User: The target is a protein adenylyltransferase from Methanobacteriaceae.

Target sequence: MSKAGLSAIFSMNWKKCVPARFMVLVKTVQLMKEPWRSYPILKNFLRHLYMFKDAVKFTQQIKDIDRILSVVLFGSVARGEYDRESDVDILIIYSDKDPEIIKKINHLAPENFQILHLTLDDLAEEPTLAGALSGEGILLHGKPVTLSLSNEDLKSQMIIAYDTTDLERSIRSKLYRALYGGSSTYYKGGVKKKKIYPGILDKIKAKKLAKSVILVERHNAPEITKTLSYYHAKWKEIPVWTY

Starting minibinder: MSEAMKKALEEAEQLRKKYKELAREAIKSSKSSREAMDRGEDLLDEYFAKGKEMFEKAIKEIPEDELEEFQEKNKAIMKQGMQDVMQFLDEKSQ

Co-folded model of the target and the binder:
């Protein structure tokens, strides 16, 4: 039985995230006039820099080992959501697996590293993981990968998390109605009537995931961020892939 | 510069030097990068807490027209103290 036509290859545009500069120059670290007030935020930033540096050093130790295509940092360190108990999550993508190479790499890894060893085929069989990596992964070595997924269409989407705490109440209300719409009540011929005004999310079929969190197809993300910018809100964009 | 300000800056510098040596030993003796970072963080927590205490006492004795200069010089000393710890961590991870 031939399955060549049933194994249609689907190229996901899983671009390399351009490496953020993982080393911050000393002078981008600024203390307040009362240094202990800025220190708690600075402490988290310094731990992030150090964990990132440690991941880069590990990558340099293994980069010349045969069969490695890519080394990707993911998980809480890549997201900036780490603490002392967080592991450093590393994905190594191979041309093919060799148990002796895997054993060697695991022996080189610091104890707080958690290493996932996959081939491209393994990753293609894990579309949820592939989607998560495409949204948060940081490429430390090698080339970005293009996945071929059989029998599935992945949608390139964006999670937009925004912050309105610095906005006046009236501006927050205008922004809310611009995004989510609203209603008004009026009378016609003595009868109470209600008119619904659609927001931007309705027009582009975006979804509200939570308070101040929106899911939208990537090509429509500018409609949301342009509106956020007009009202001077701050936001963060997280690219994702969904089914 | 008043004698109160000279004394306060010298005490801030001595605190920085104390914590520099504590961090050097704690980080050098660490068995892993994670242990080194944890120990460095604990020492920085203590350093900033004690620095706050010393600052709050010192500003009561320093003339008002010297307070801004003291604040800037103290900030520079504490930035250097933080950088001392980060330097040891960087060397450890080489």
């Amino acid at each position: 039985m031939s399955k060549a036509g049933l194994s249609a290859i689907f190229s996901m545009n899983w671009k390399k995230c351009v490496p953020a500069r993982f080393m911050v120059l000393v002078k981008t670290v600024q203390l307040m006039k009362e240094p202990w007030r800025s220190y708690p935020i600075l402490k988290n930033f310094l731990r992030h820099l150090y964990m990132f540096k440690d991941a880069v050093k590990f990558t340099q130790q293994i980069k010349d080992i045969d069969r490695i295509l890519s080394v990707v940092l993911f998980g809480s360190v890549a997201r900036g959501e780490y603490d002392r108990e967080s592991d450093v999550d590393i994905l190594i993508i191979y041309s093919d697996k060799d148990p002796e190479i895997i054993k060697k790499i695991n022996h080189l890894a610091p104890e707080n590293f958690q290493i996932l060893h996959l081939t491209l085929d393994d990753l293609a069989e894990e579309p949820t993981l592939a989607g998560a990596l495409s949204g948060e992964g940081i490429l430390l070595h090698g080339k970005p990968v293009t996945l071929s997924l059989s029998n599935e269409d992945l949608k390139s989407q964006m999670i937009i998390a925004y912050d309105t705490t610095d906005l006046e109440r009236s501006i927050r209300s205008k922004l809310y109605r611009a995004l989510y719409g609203g209603s008004s009540t009026y009378y016609k011929g003595g009868v109470k009537k209600k008119k619904i005004y659609p927001g931007i999310l309705d027009k582009i079929k975006a979804k509200k995931l939570a308070k101040s969190v929106i899911l939208v197809e990537r090509h429509n993300a500018p409609e949301i961020t342009k509106t956020l910018s007009y009202y001077h809100a701050k936001w963060k964009e997280i690219p994702v892939w969904t089914y | 510069m008043s004698e109160a300000m000279k004394k306060a800056l010298e005490e801030a510098e001595q605190l920085r030097k104390k914590y520099k040596e504590l961090a050097r030993e704690a980080i050098k003796s660490s068995k892993s990068s994670r242990e080194a970072m944890d120990r460095g963080e604990d020492l920085l927590d203590e350093y900033f807490a004690k620095g706050k205490e010393m600052f709050e006492k010192a500003i009561k004795e320093i003339p008002e027209d010297e307070l801004e200069e003291f604040q800037e010089k103290n900030k520079a000393i504490m930035k250097q103290g933080m950088q001392d710890v980060m330097q040891f961590l960087d060397e450890k991870s080489q």

Model: Every structure and outcome here is a computed prediction, not a measurement.

User: Would ordering E41Q with D90K give me a better binder than I have now?

Model: No, a much worse one is predicted. Binder E41, on helix 2, forms salt bridges with target R47 and R84, which Q41 gives up for hydrogen bonds to R47 and the K43 backbone. On helix 3, D90K loses a salt bridge to target K53 and rests against target M23. Removing two acids from a basic surface may explain the drop, though their shares can't be separated. The starting design remains the parent.

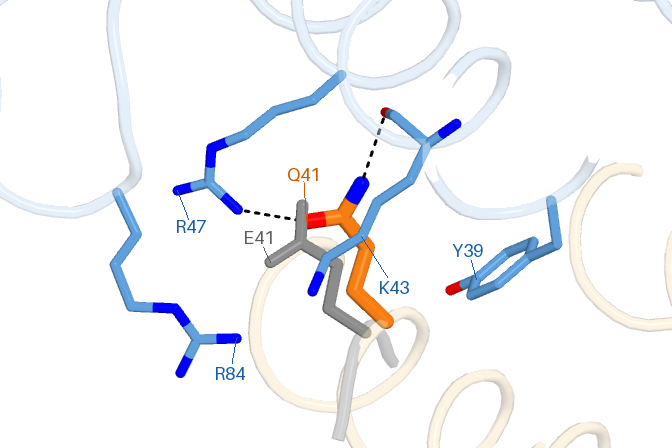
E41Q is shown with the old side chain in gray, the new one in orange, and target Y39, K43, R47 and R84 in blue. Each close-up shows one of several predicted models, with close polar atoms joined by dashes; only those that persist from model to model count as bonds in the text.

User: Good or bad for binding: F55L with M82Y?

Model: Bad, by prediction. Binder L55 touches target W36, as F55 does. The binder's new Y82 keeps target L42 and L46 and hydrogen-bonds to the L42 backbone, but leaves V29, while binder M78 loses target W36. Either change in size could disturb this hydrophobic fit.

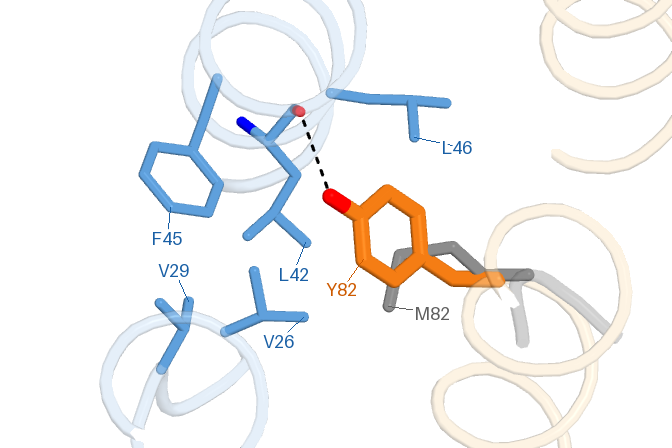
M82Y is shown with target V29, L42 and L46.

User: Would you expect E41P with F48M to destabilise the complex?

Model: Yes, severe destabilisation is expected. In the parent, E41 pairs with two target arginines and F48 lies against target P35 and Y39. The variant can't be placed reliably, so its contacts are unknown. Proline may distort helix 2, and losing the aromatic ring could also matter.

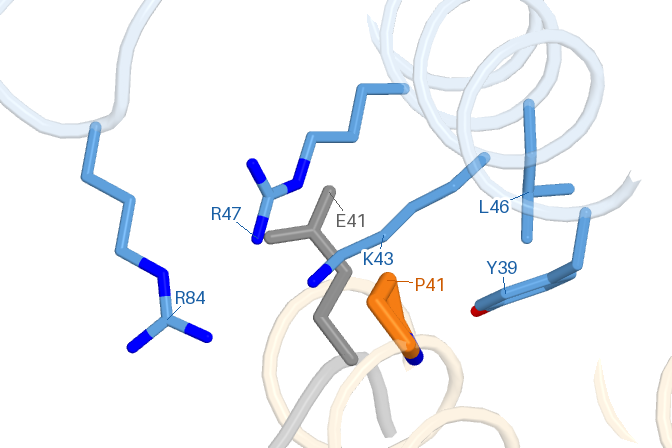
E41P is shown with target K43, R47 and R84.

User: With K52M, does the binder become less sticky toward the target?

Model: Yes, it is predicted to be far less sticky. Both side chains touch target W36. Elsewhere, binder Q71 leaves target K33, and binder K75 shifts from target L31 to P35. These contacts don't readily explain so large a loss.

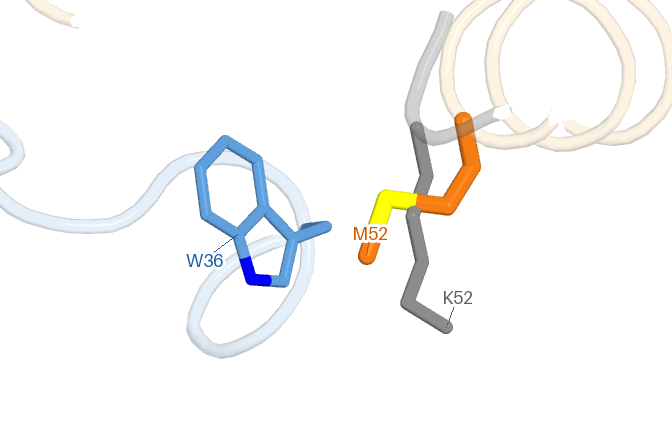
K52M is shown with target W36.

User: Would ordering R34K give me a better binder?

Model: Yes, a better binder is predicted, and it becomes the parent. Binder R34, on helix 2, hydrogen-bonds to the backbone of target R84, E85 and S86 and pairs with D87. K34 keeps only the R84 bond and contact with target N112, while binder F55 and K79 gain target E34 and L31, respectively. Perhaps the slimmer lysine lets the helices settle better.

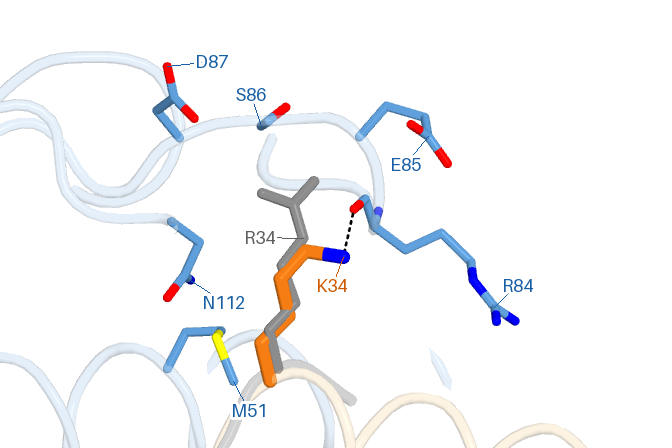
R34K is shown with target R84, E85, S86, D87 and N112.

User: Is E41F good or bad for binding?

Model: Neither, in the prediction, so the parent stays. Binder F41 gives up the salt bridges to target R47 and R84, but lies against K43, L46 and R47 and makes a backbone hydrogen bond with target Y39. Nonpolar contact plausibly makes up for the lost charge pairing.

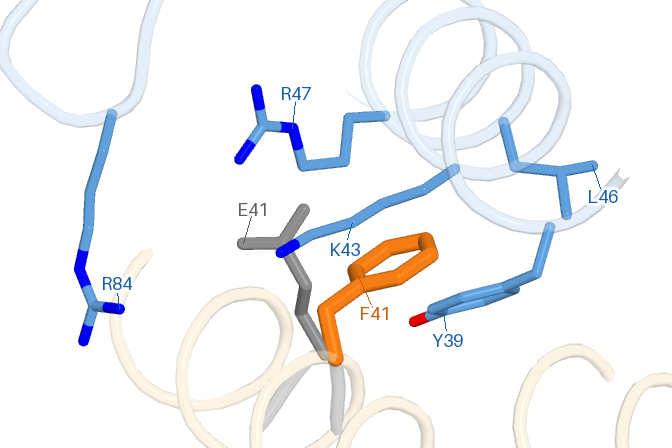
E41F is shown with target K43, L46, R47 and R84.

User: Would you expect S33T to destabilise the complex?

Model: No, predicted stability is about the same, and the edit isn't kept. Binder S33 touches target Y50 and hydrogen-bonds to D54. T33 shifts its packing to D54 and retains a hydroxyl and that bond, so it seems a conservative swap.

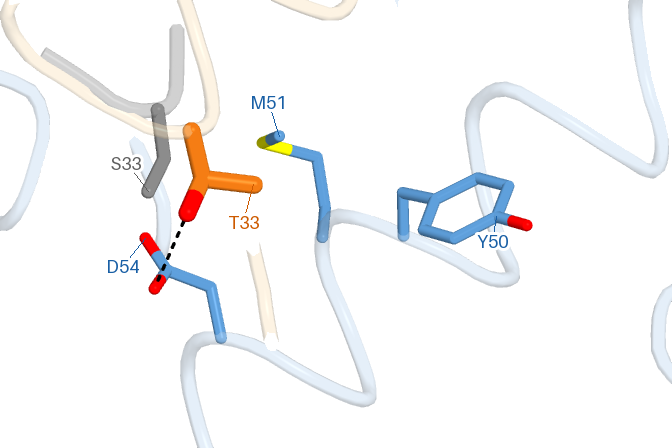
S33T is shown with target Y50, M51 and D54.

User: Does D38E make the binder less sticky?

Model: No, it is modelled as about equally sticky, so the parent keeps D38. That aspartate forms salt bridges with target R47 and R84. The longer E38 loses both, but still touches R84 and makes a backbone hydrogen bond with it, suggesting these bridges are replaceable.

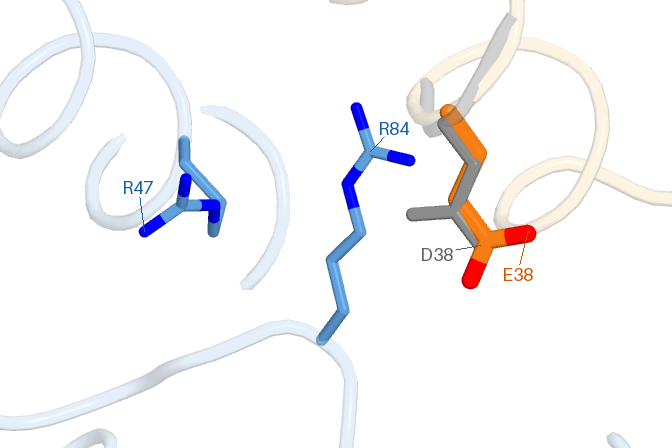
D38E is shown with target R47 and R84.

User: Would I get a better binder by ordering E68D?

Model: No, an equivalent one is predicted, and the parent stands. Binder E68, on helix 3, forms a salt bridge with target K33, whereas the shorter D68 hardly reaches it. This link to a target loop appears to contribute little.

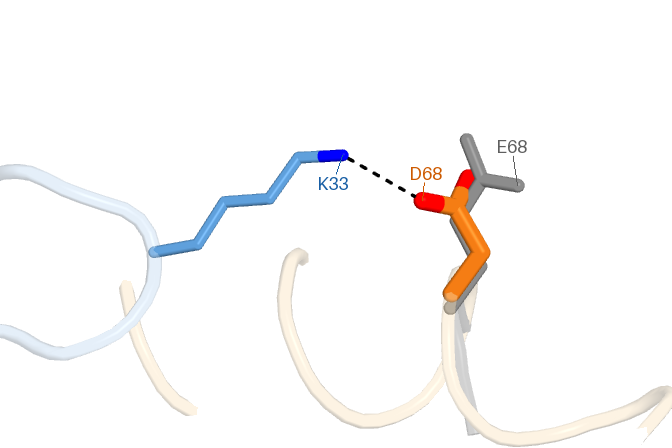
E68D is shown with target K33.

User: Good or bad for binding: S33M with D90F?

Model: Bad, as computed. Binder M33 touches target Y50 and M51 but loses the hydrogen bond to D54. Binder F90 makes a backbone hydrogen bond with target Y50, giving up the K53 salt bridge and contact with F22 and M23. Added bulk or lost polar pairing could be responsible, and neither edit is isolated.

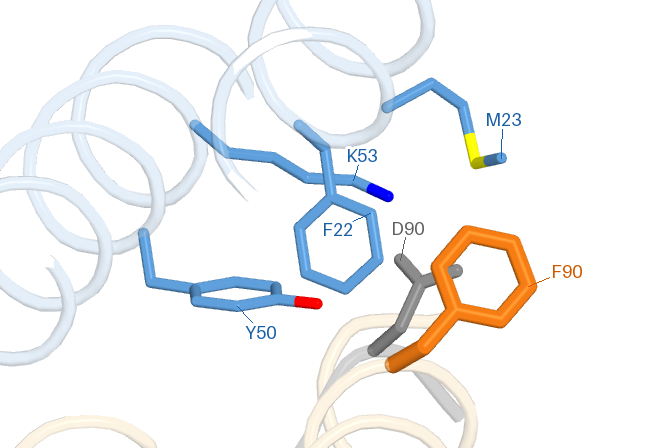
D90F is shown with target F22, M23, Y50 and K53.

User: Would you expect E68M with M82S to destabilise the complex?

Model: Yes, the complex is predicted to be less stable. Binder M68 loses the bridge to target K33 and finds no lasting partner. Binder M82 sits against target V29 and L46, whereas S82 only grazes Q30 and L42. Since weakening that bridge is tolerated in E68D, lost hydrophobic packing is the likelier cause, though this step can't prove it.

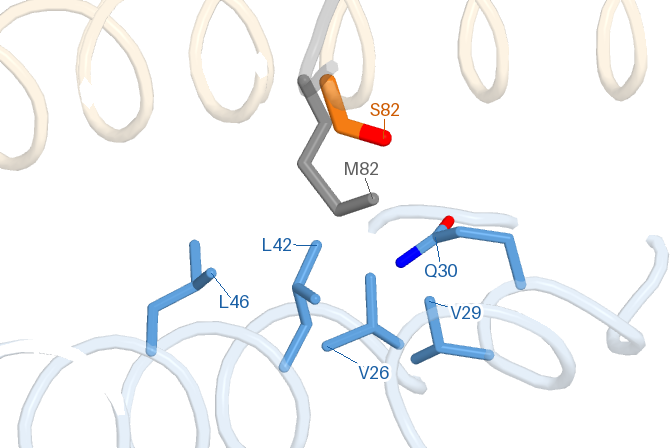
M82S is shown with target V29, Q30, L42 and L46.

User: With E68Q, does the binder become less sticky?

Model: No, about equally sticky is the prediction, and the parent is unchanged. Neutral Q68 only brushes target K33 where E68 forms a salt bridge, and binder E72 loses its bridge to K33 too. Again, pairing with this lysine looks dispensable.

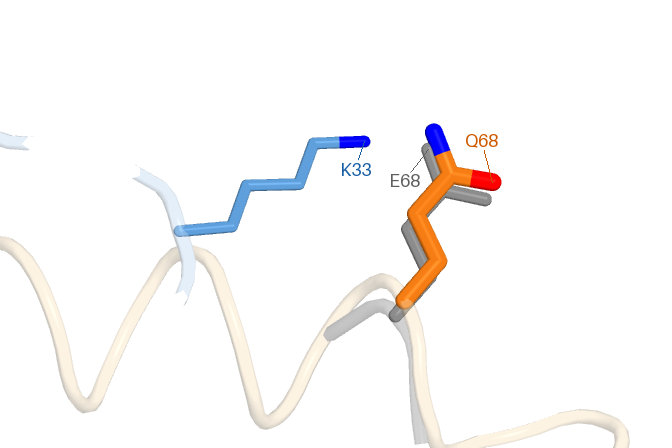
E68Q is shown with target K33.

User: Would ordering K52M with E68A give me a better binder?

Model: No, a far worse one is expected. Binder M52 still touches target W36, while A68 loses the bridge to target K33. Binder K75 also shifts from target M32 to P35. K52M alone causes a large drop in the starting design, so it probably dominates here, for reasons the contacts leave unclear.

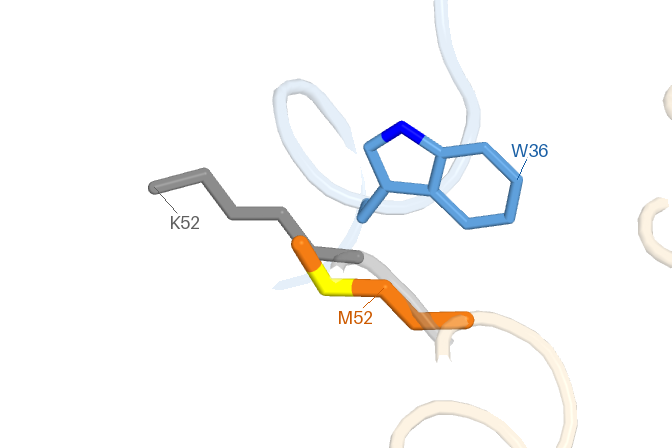
K52M is shown beside target W36.

User: Is S33T with E41K good or bad for binding?

Model: Very bad, according to the prediction. Binder T33 touches target Y50 and D54 without the hydrogen bond. Binder K41 keeps contact with target K43 but loses the bridges to R47 and R84, and binder D38 loses its R84 bridge too. S33T alone is neutral, which points to E41K, probably because this basic patch repels lysine.

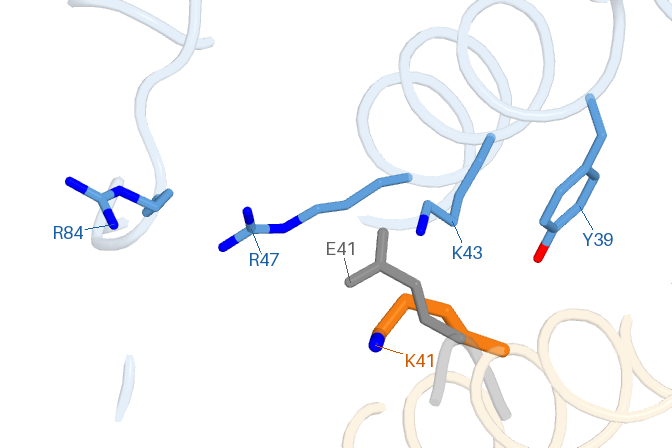
E41K is shown with target K43, R47 and R84.

User: Would you expect S33V with M37S to destabilise the complex?

Model: No, it is predicted to be stabilised, and both edits are kept. Binder V33 rests against target Y50 and D54 without serine's hydrogen bond. Binder M37 lies against target R47, Y50 and M51, which S37 only skims. Binder K34 gains target M51 and binder E41 gains a salt bridge to target K43, although binder D38 and E68 each lose a bridge. A smaller residue at 37 may let helix 2 reseat, but neither edit can be credited alone.

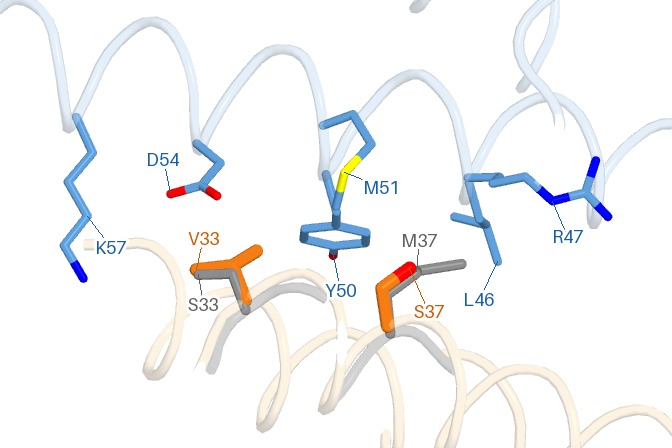
S33V and M37S are shown with target R47, Y50, M51 and D54.

User: Which design is best overall?

Model: The one carrying S33V, R34K and M37S, which is predicted to bind far better than the start and has a confidently modelled interface.

Final sequence: MSEAMKKALEEAEQLRKKYKELAREAIKSSKSVKEASDRGEDLLDEYFAKGKEMFEKAIKEIPEDELEEFQEKNKAIMKQGMQDVMQFLDEKSQ

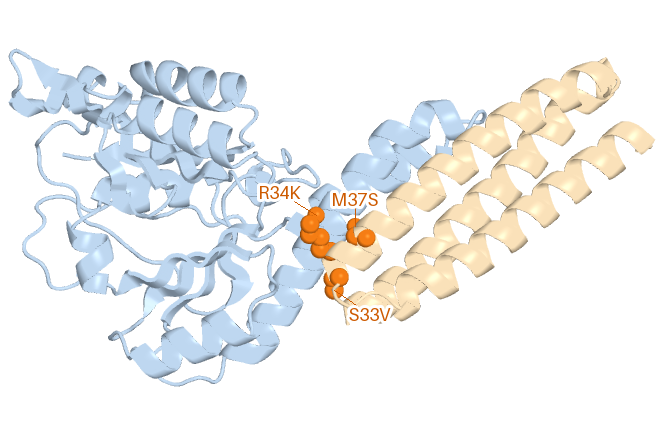
The whole final complex is shown with the target in pale blue, the binder in pale orange, and the side chains changed by S33V, R34K and M37S as orange spheres.

User: What does this target want from a binder?

Model: The predictions favor acids on helix 2, where binder D38, E41, D42 and D45 face the patch formed by target K43, R47 and R84. Glutamate is tolerated at 38 and phenylalanine at 41. Nearby, they favor lysine over arginine at 34, and valine at 33 together with serine at 37.

The best design also covers the target's nonpolar surface. Binder L44, F48, F55 and M78 lie over target P35, W36 and Y39, with binder K52 against W36. Binder M82, M86 and L89 cover target L42, L46 and Y50, and binder D90 pairs with target K53. Binder position 68 accepts aspartate or glutamine.

The predictions argue most clearly against methionine in place of K52 and against lysine at 41. With less certainty, since the evidence comes from paired edits, they disfavor glutamine or proline at 41, methionine at 33 or 48, leucine at 55, serine or tyrosine at 82, and lysine or phenylalanine at 90.